# Tuning a nanobody against ribosomal protein L16

The target, 50S ribosomal protein L16 from Planctomycetota: MSLALGNADLKQAGQSELARTLHFGLQSVDAGHVSATTIEACRIAANQYIRGTGAKLYIRIFPDKPVTARPLETRMGKGKGEPDHWVAVVKPGTVLFEIQGGTKDAAVDCFNRVSHKLPVKVRLVERRPGS

The starting binder, a 120-residue nanobody: QVQLQESGGGLVQAGGSLRLSCAASGSSFIPYRMGWYRQAPGKEREQVAGITSDGRTNYADSVKGRFTISRDNDTVYLQMNSLKPEDTAVYYCAADSILNNRDPDDFEYWGQGTQVTVSS

This is the structural model for those sequences.
Amino acid sequence: MSLALGNADLKQAGQSELARTLHFGLQSVDAGHVSATTIEACRIAANQYIRGTGAKLYIRIFPDKPVTARPLETRMGKGKGEPDHWVAVVKPGTVLFEIQGGTKDAAVDCFNRVSHKLPVKVRLVERRPGS
Amino acid sequence: QVQLQESGGGLVQAGGSLRLSCAASGSSFIPYRMGWYRQAPGKEREQVAGITSDGRTNYADSVKGRFTISRDNDTVYLQMNSLKPEDTAVYYCAADSILNNRDPDDFEYWGQGTQVTVSS
Repeated sequence: MSLALGNADLKQAGQSELARTLHFGLQSVDAGHVSATTIEACRIAANQYIRGTGAKLYIRIFPDKPVTARPLETRMGKGKGEPDHWVAVVKPGTVLFEIQGGTKDAAVDCFNRVSHKLPVKVRLVERRPGS
Repeated sequence: QVQLQESGGGLVQAGGSLRLSCAASGSSFIPYRMGWYRQAPGKEREQVAGITSDGRTNYADSVKGRFTISRDNDTVYLQMNSLKPEDTAVYYCAADSILNNRDPDDFEYWGQGTQVTVSS
């Protein structure tokens, strides 16, 4: 287990430390685009929920696709116009966010708030070592 | 892979009580919404009660005050008191992991159903 393994900590984890290493993910059910501004709004909302709990938020998507809001005709003979905004492309099964640590109840509360900002249906998933 | 198993159905006299239970199981499935639905012969399936993992509940008008939905982790219960012959139906458990699905009838998983029969 080469990559996970800078983390031999799994052998040494106690009950409370194991709970802090549990990962809960927010996984898309739909295909869609999630804008950079939406990702940032989700990040802010999620961090407000987990601040002070010792949990850490991970953003698993990146808005690397440019979207232009433009008429086709404006590109004749010139380079492409500047992007209007950027989006992350998600597919069914894409994990958008993860929370490491904390409790299941805290993750549910956090991700419920985040889910209302997203343009795709999402579900909560649990990631366990050696499940 | 997710399985819902109902239990607690049966025959009861009018005015009696029954308690239905339904356990959800499956790797990586974390139910957010759980609910009870029923379908009488010749009628469309209707929602009886619903509950979210944060404890919010809702009920059909026809059962308010008589039925109570409750939940313990991934198991949902329906306490049915003051039963009437019109409550006779197959009762279905439903569960959904989707946090932002607004359609009350669109659940990911449904149980096989349990018969409740209320004799007059």

The site on L16 combined a helical face (K104, V108, F111, N112, S115, H116) with neighboring strands (F24, L26, V122 to E126) and loop residues including V29, V120 and K121. The nanobody met it mainly through CDR1 and CDR3. Numbering runs sequentially along each chain, without an antibody scheme.

Every structure and effect described here was computed, not measured. Each trial added mutations to the template, meaning the best design up to that point.

## The helical face and the strand beside it

Trial 1 was Y32E+L99N+N100D. The binder's Y32 had hydrogen-bonded to target N112, L99 had rested on F111 and S115 with a backbone bond to V122, and N100 had bonded to the backbones of S115, V120 and V122. The predicted verdict was a large setback. No reliable pose emerged. Plausibly, L99N removed a greasy anchor while aspartate lacked asparagine's hydrogen-bond donor.

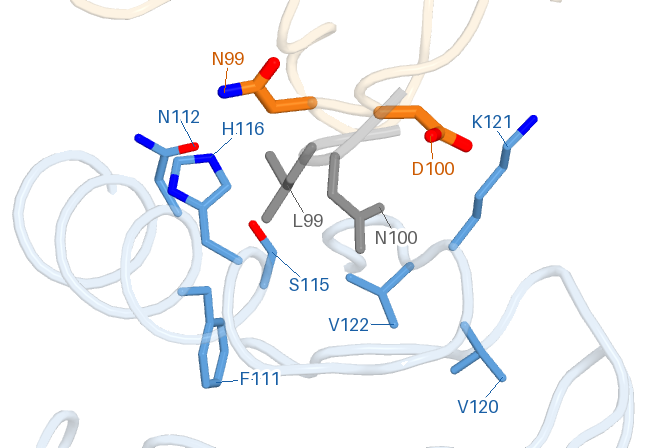
N100D and L99N overlaid on the template's pose near target F111, S115 and V122, with old side chains gray, new ones orange and target residues blue. Here and below, any dashes link polar atoms that lie close in one sampled model; the text follows the consensus of the predictions, so the two can differ.

Trial 2, Y32F+T52I, changed the tyrosine on target N112 and a CDR2 residue with no steady contact. With this pair, predicted binding went up, and it became the template. F32 gave up the hydrogen bond but still lay against N112, while I52 made no lasting contact. Binder S97 gained packing with L124, and L99 with N112. A plain ring may suit this partly nonpolar surface, though neither mutation was tested alone.

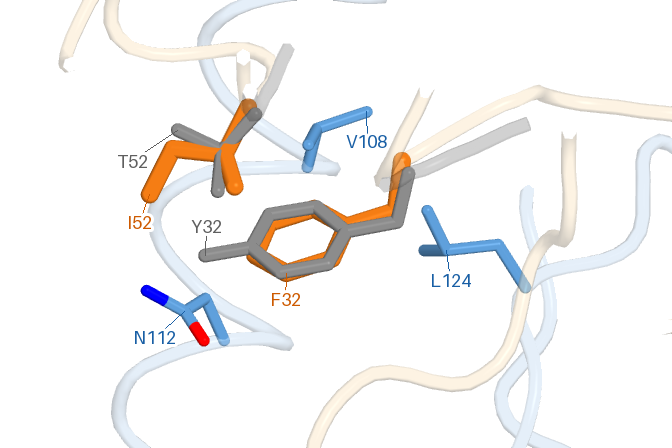
Y32F and T52I, with target V108, N112 and L124.

Trial 3 made S28G, where the serine's backbone had bonded to the backbone of target E126. In the model, this left the binder better at binding, and it was carried forward. The same bond remained, so contacts did not explain the gain. Glycine's flexibility may have helped CDR1 settle against the strand.

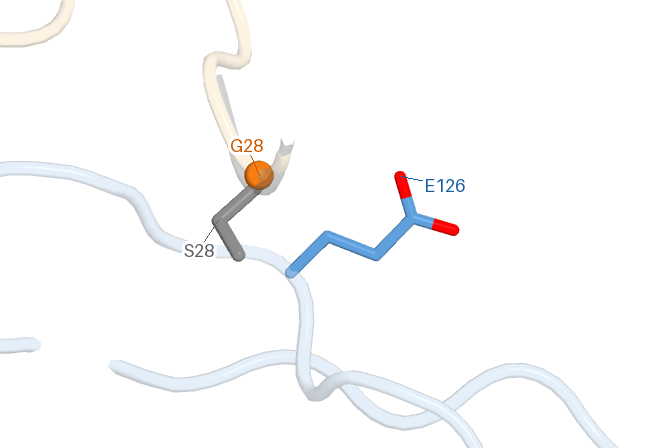
S28G beside target E126.

## The target's arginines and the patch under CDR1

Trial 4 was S27T+E108K. Binder S27 had only grazed target R128, while E108 had formed a salt bridge with R123. The pair was a large predicted loss for binding, with no dependable pose. A lysine facing an arginine would turn attraction into repulsion, making E108K the likelier cause.

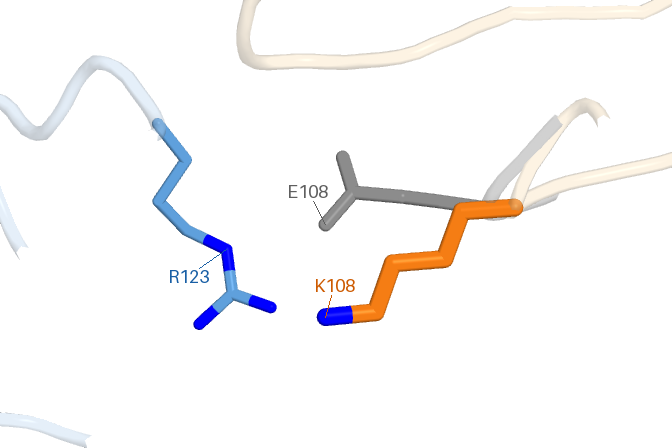
E108K overlaid on the template's pose beside target R123.

Trial 5, S27Y+I30W, enlarged both the serine near target R128 and the isoleucine nestled against F24, L124, V125 and E126. Relative to the template, the modelled interaction was much weaker. The binder could not be placed with confidence, perhaps because tryptophan was too large for the space I30 filled.

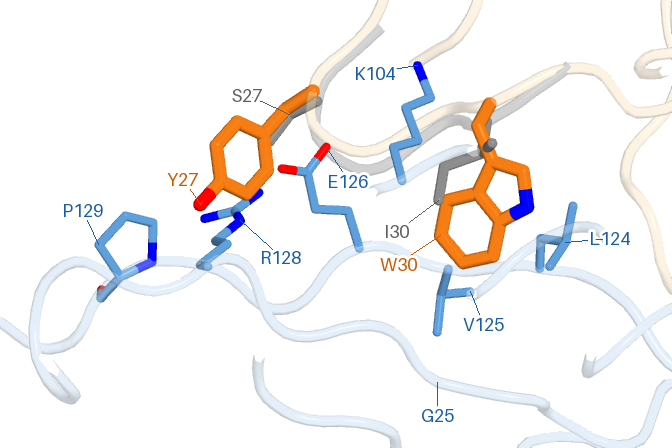
I30W and S27Y overlaid on the template's pose near target L124, V125, E126 and R128.

Trial 6 was I30L+S53L+L99K. Besides I30 on its patch, it changed S53, which had brushed target V108, and L99, which had lain on F111, N112, S115 and L124. The computed result was a major setback, without a trustworthy pose. Burying lysine against F111 and L124 would probably be costly, although either new leucine could have contributed.

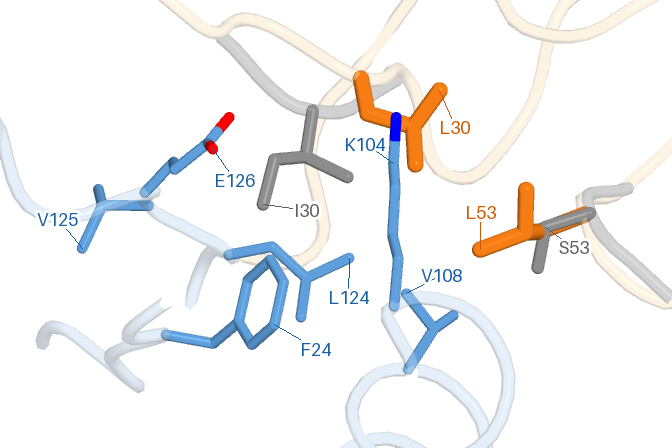
I30L and S53L overlaid on the template's pose near target F24, V108 and L124.

## CDR3 along the target strand

Trial 7, I30W+S97W+I98F, put aromatic rings at three binder positions. I30 had covered the F24 patch, S97 had touched and backbone-bonded target L124, and I98 had leaned on V29 and K121. When all three were made, predicted binding fell sharply. No convincing pose remained, and the added bulk may have kept the two backbones apart.

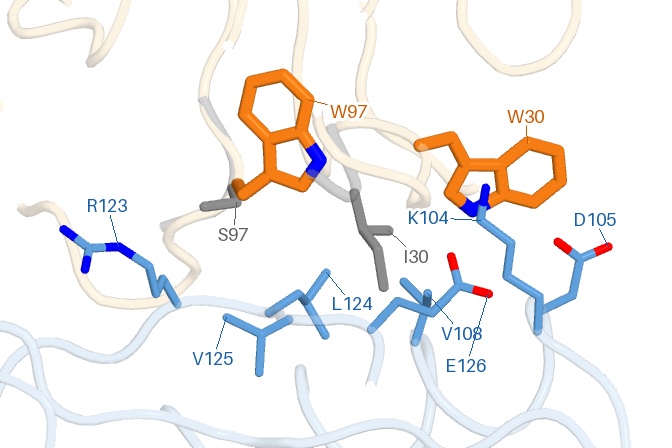
I30W and S97W overlaid on the template's pose near target V108, R123 and L124.

Trial 8 was S27N+I98P+E108R, replacing the binder's light touch on R128, its packing against V29 and K121, and its salt bridge to R123. In the model, the binder came out far worse at binding, and its position was uncertain. Proline could have distorted the stretch pairing with the target strand, and R108 would have faced a like charge.

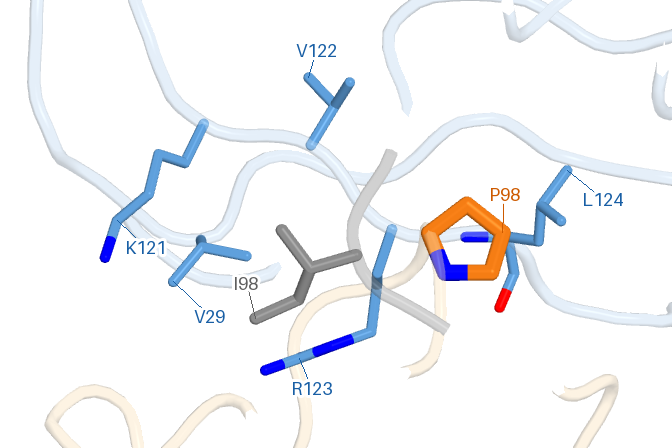
I98P overlaid on the template's pose near target V29, K121 and R123.

Trial 9 made D96T alone, at a CDR3 position with no steady target contact. It was a heavy predicted loss for binding and yielded no reliable pose. Contacts offered no explanation, though an indirect effect on this template's loop shape was possible.

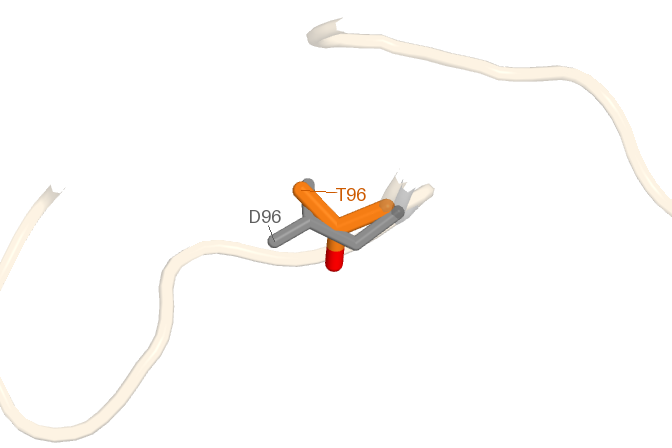
D96T overlaid on the template's pose, with no target residue close enough to draw.

Trial 10 was S27D+I30M+S97F. The old residues had skimmed target R128, covered the F24 patch and paired with L124, respectively. Compared with the template, the predicted interaction was far weaker. F97 kept the backbone bond, but D27 had no steady partner and M30 merely grazed K104. Binder G28 lost its bond to E126, and F32 lost the packing it had in the template against V108 and L124. The new ring may have crowded CDR1 off the surface.

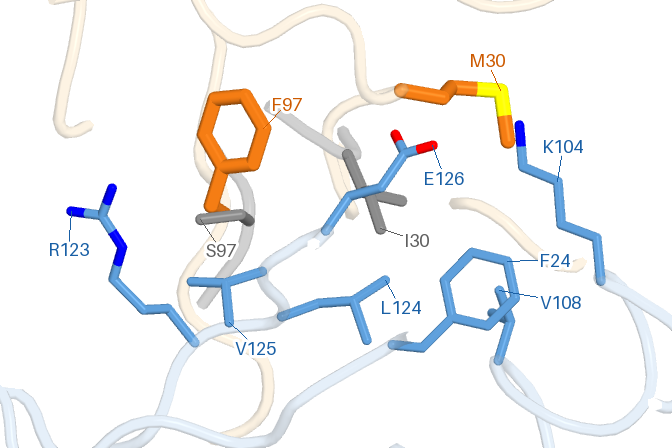
I30M and S97F, with target F24, K104 and L124.

## The backbone niche at S115, V120 and V122

Trial 11, G28Y+L99N+N100Y, changed the glycine bonded to target E126, the leucine on F111 and the asparagine bonded to three backbone sites. The prediction amounted to a large setback, with no credible pose. Losing both the leucine's packing and the asparagine's amide probably undermined CDR3, and tyrosine may also have constrained position 28.

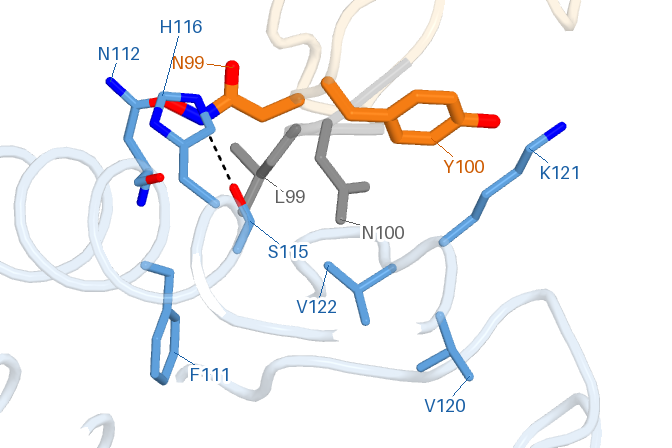
L99N and N100Y, with target F111, S115, V120 and V122.

Trial 12 was I30M+F32L+N100Q. Binder I30 had sat on the F24 patch, F32 on V108, N112 and L124, and N100 in the backbone niche, also touching K121. With these mutations, expected binding dropped steeply. M30 kept the patch and added K104, and Q100 kept all three bonds but left K121. L32 held only L124, while binder D74 lost its salt bridge to K104 and S97 its packing on L124. Leucine may have covered too little of the helix, and glutamine's extra length may have shifted the fit.

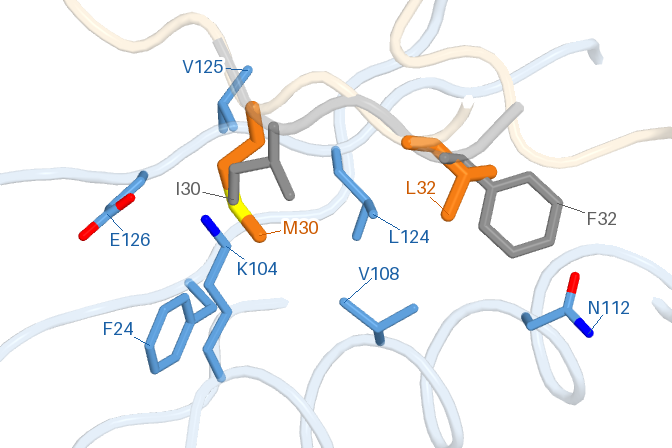
I30M and F32L, with target F24, V108, N112 and L124.

Trial 13, S27D+I30M+N100K, again altered the residues near target R128, on the F24 patch and in the niche. In the model, it left the binder much poorer at binding. D27 found no steady partner, M30 covered the patch, and S97 gained a hydrogen bond to the L124 backbone. K100 lay against H116 with none of the asparagine's bonds, the likeliest cause. CDR1's survival here also pointed to S97F as the disruption in trial 10.

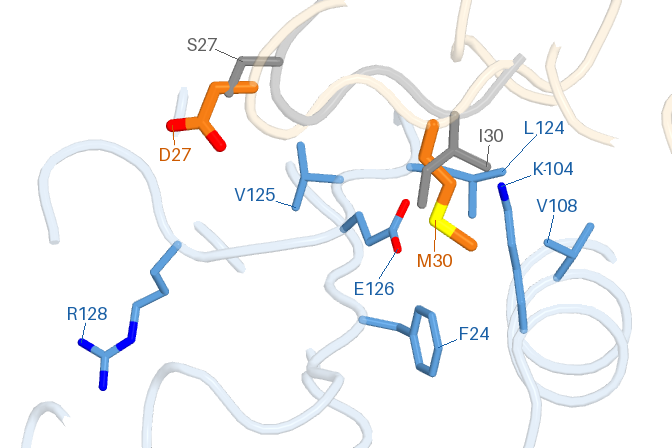
I30M and S27D, with target F24, L124, E126 and R128.

Trial 14 was S27D+F32Q+N100Y, changing the serine near target R128, the ring spanning V108, N112 and L124, and the niche asparagine. It was a large computed loss for binding. D27 stayed unengaged, Q32 only skimmed V108 and L124, and Y100 rested on S115 and H116 without hydrogen bonds. L99 reached L26, but D74's salt bridge and S97's packing disappeared. Both loops seemed to have lost a well-matched side chain.

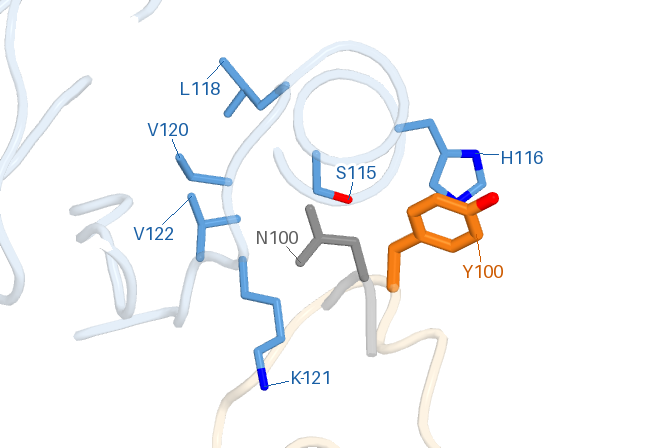
N100Y, with target S115, H116, V120 and V122.

## Around K121 and the flanking loops

Trial 15 was I30R+N101S+E108D. The binder's I30 had occupied the F24 patch, N101 had packed against K121, and E108 had paired with R123. Against the template, the modelled interaction was much weaker, and no pose was dependable. Arginine probably suited the greasy patch near K104 poorly, and the shorter aspartate may have fallen short of R123.

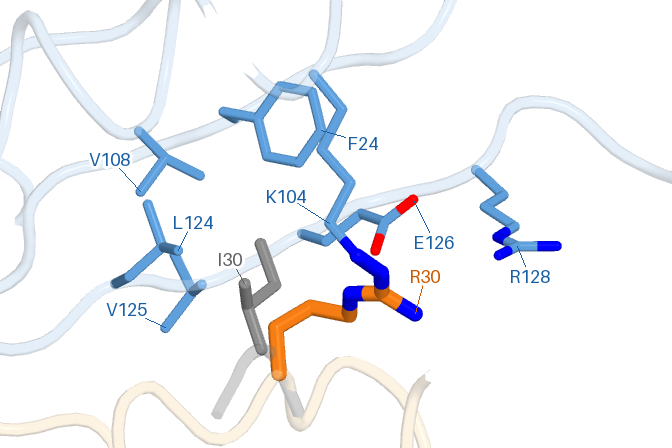
I30R, with target F24, K104, L124 and E126.

Trial 16, S27L+I30L+N100S, replaced the residues bordering target R128, filling the F24 patch and bonding into the niche. The predicted outcome was a severe setback, with the binder's placement unresolved. Serine was likely too short to reproduce the asparagine's three bonds, though the leucines could have shared the blame.

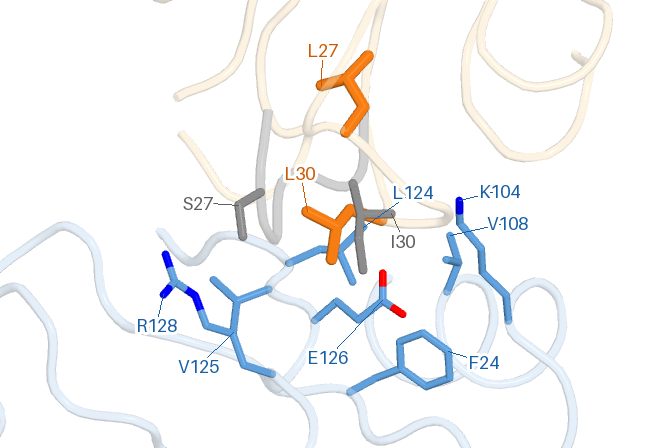
I30L and S27L overlaid on the template's pose near target F24, L124 and R128.

Trial 17 was F29Y+D96T+N101S. Binder F29 and D96 had no steady target contacts, and N101 had leaned on K121. When these were made together, predicted binding rose, and the variant became the template. Y29 and T96 made no lasting contact, S101 only brushed K121, and S97 lost its packing on L124, so contacts did not account for the gain. Since D96T alone had fared badly, its effect apparently depended on its companions, perhaps through loop shape.

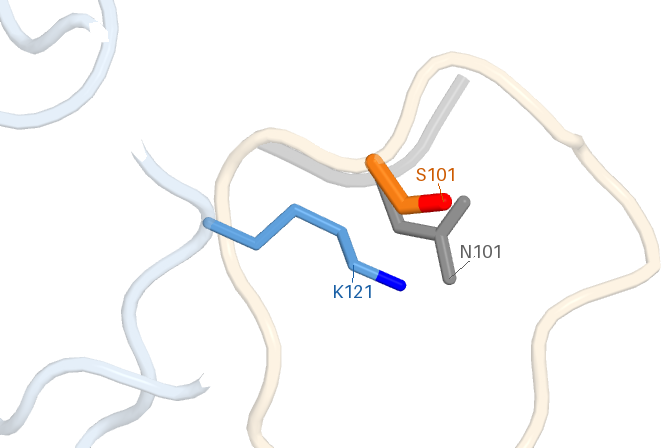
N101S beside target K121.

Trial 18 was I30V+L99F+N100H. In the template, I30 had touched target F24, K104 and L124 to E126, L99 had packed on F111, N112, S115, V122 and L124, and N100 had held its three bonds. In the model, the binder emerged far worse at binding. F99 added L26 and R123, but V30 lost V125, F32 lost L124, and H100 bonded only to S115. Extra packing apparently could not make up for a poorer fit elsewhere.

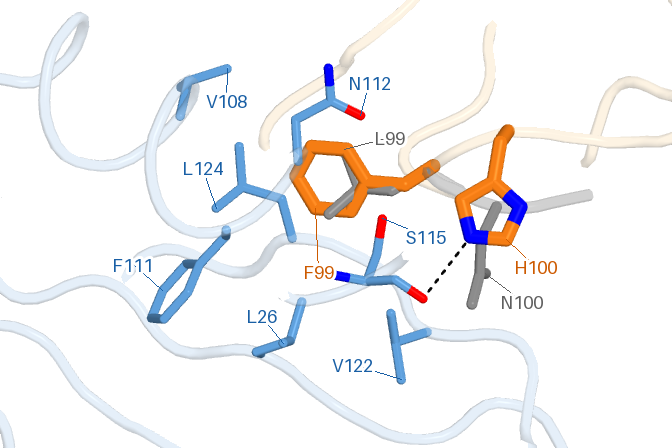
L99F and N100H, with target L26, F111, S115 and V122.

## The whole interface

The best design came from trial 17 and carried S28G+F29Y+Y32F+T52I+D96T+N101S. It had a confidently modelled interface and was predicted to bind far better than the starting nanobody.

Its sequence: QVQLQESGGGLVQAGGSLRLSCAASGSGYIPFRMGWYRQAPGKEREQVAGIISDGRTNYADSVKGRFTISRDNDTVYLQMNSLKPEDTAVYYCAATSILNSRDPDDFEYWGQGTQVTVSS

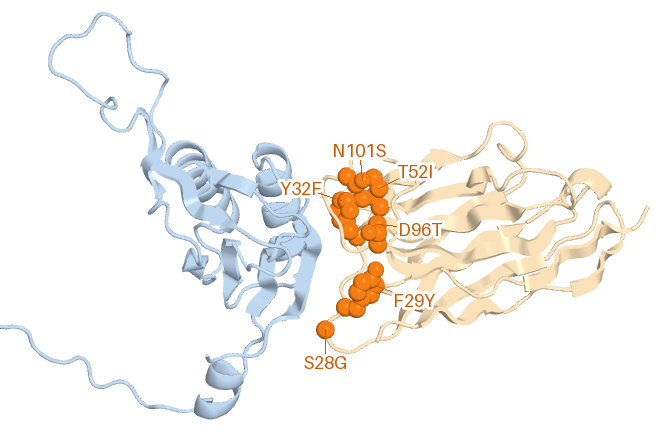
The final complex, with the target pale blue, the binder pale orange and side chains that differ from the start as orange spheres.

The predictions favored a binder that followed the target strand, with backbone bonds from G28 to E126, S97 to L124 and L99 to V122. Around these they favored nonpolar side chains: isoleucine at 30 on the F24 patch, phenylalanine at 32 across V108, N112 and L124, isoleucine at 98 on V29 and K121, and leucine at 99 on F111. Position 100 was best served by asparagine, whose compact amide reached the backbones of S115, V120 and V122. Acidic D74, D106 and E108 complemented the target's K104, K121 and R123.

The predictions argued against large rings at 30 or 97, polar residues at 32 or 99, proline at 98, positive charge at 108 and any tested replacement of N100. Those warnings all came from combined mutations, so individual blame remains an inference. The favored route was to preserve the anchors and make small changes in and around them, judging each in the company of its neighbors.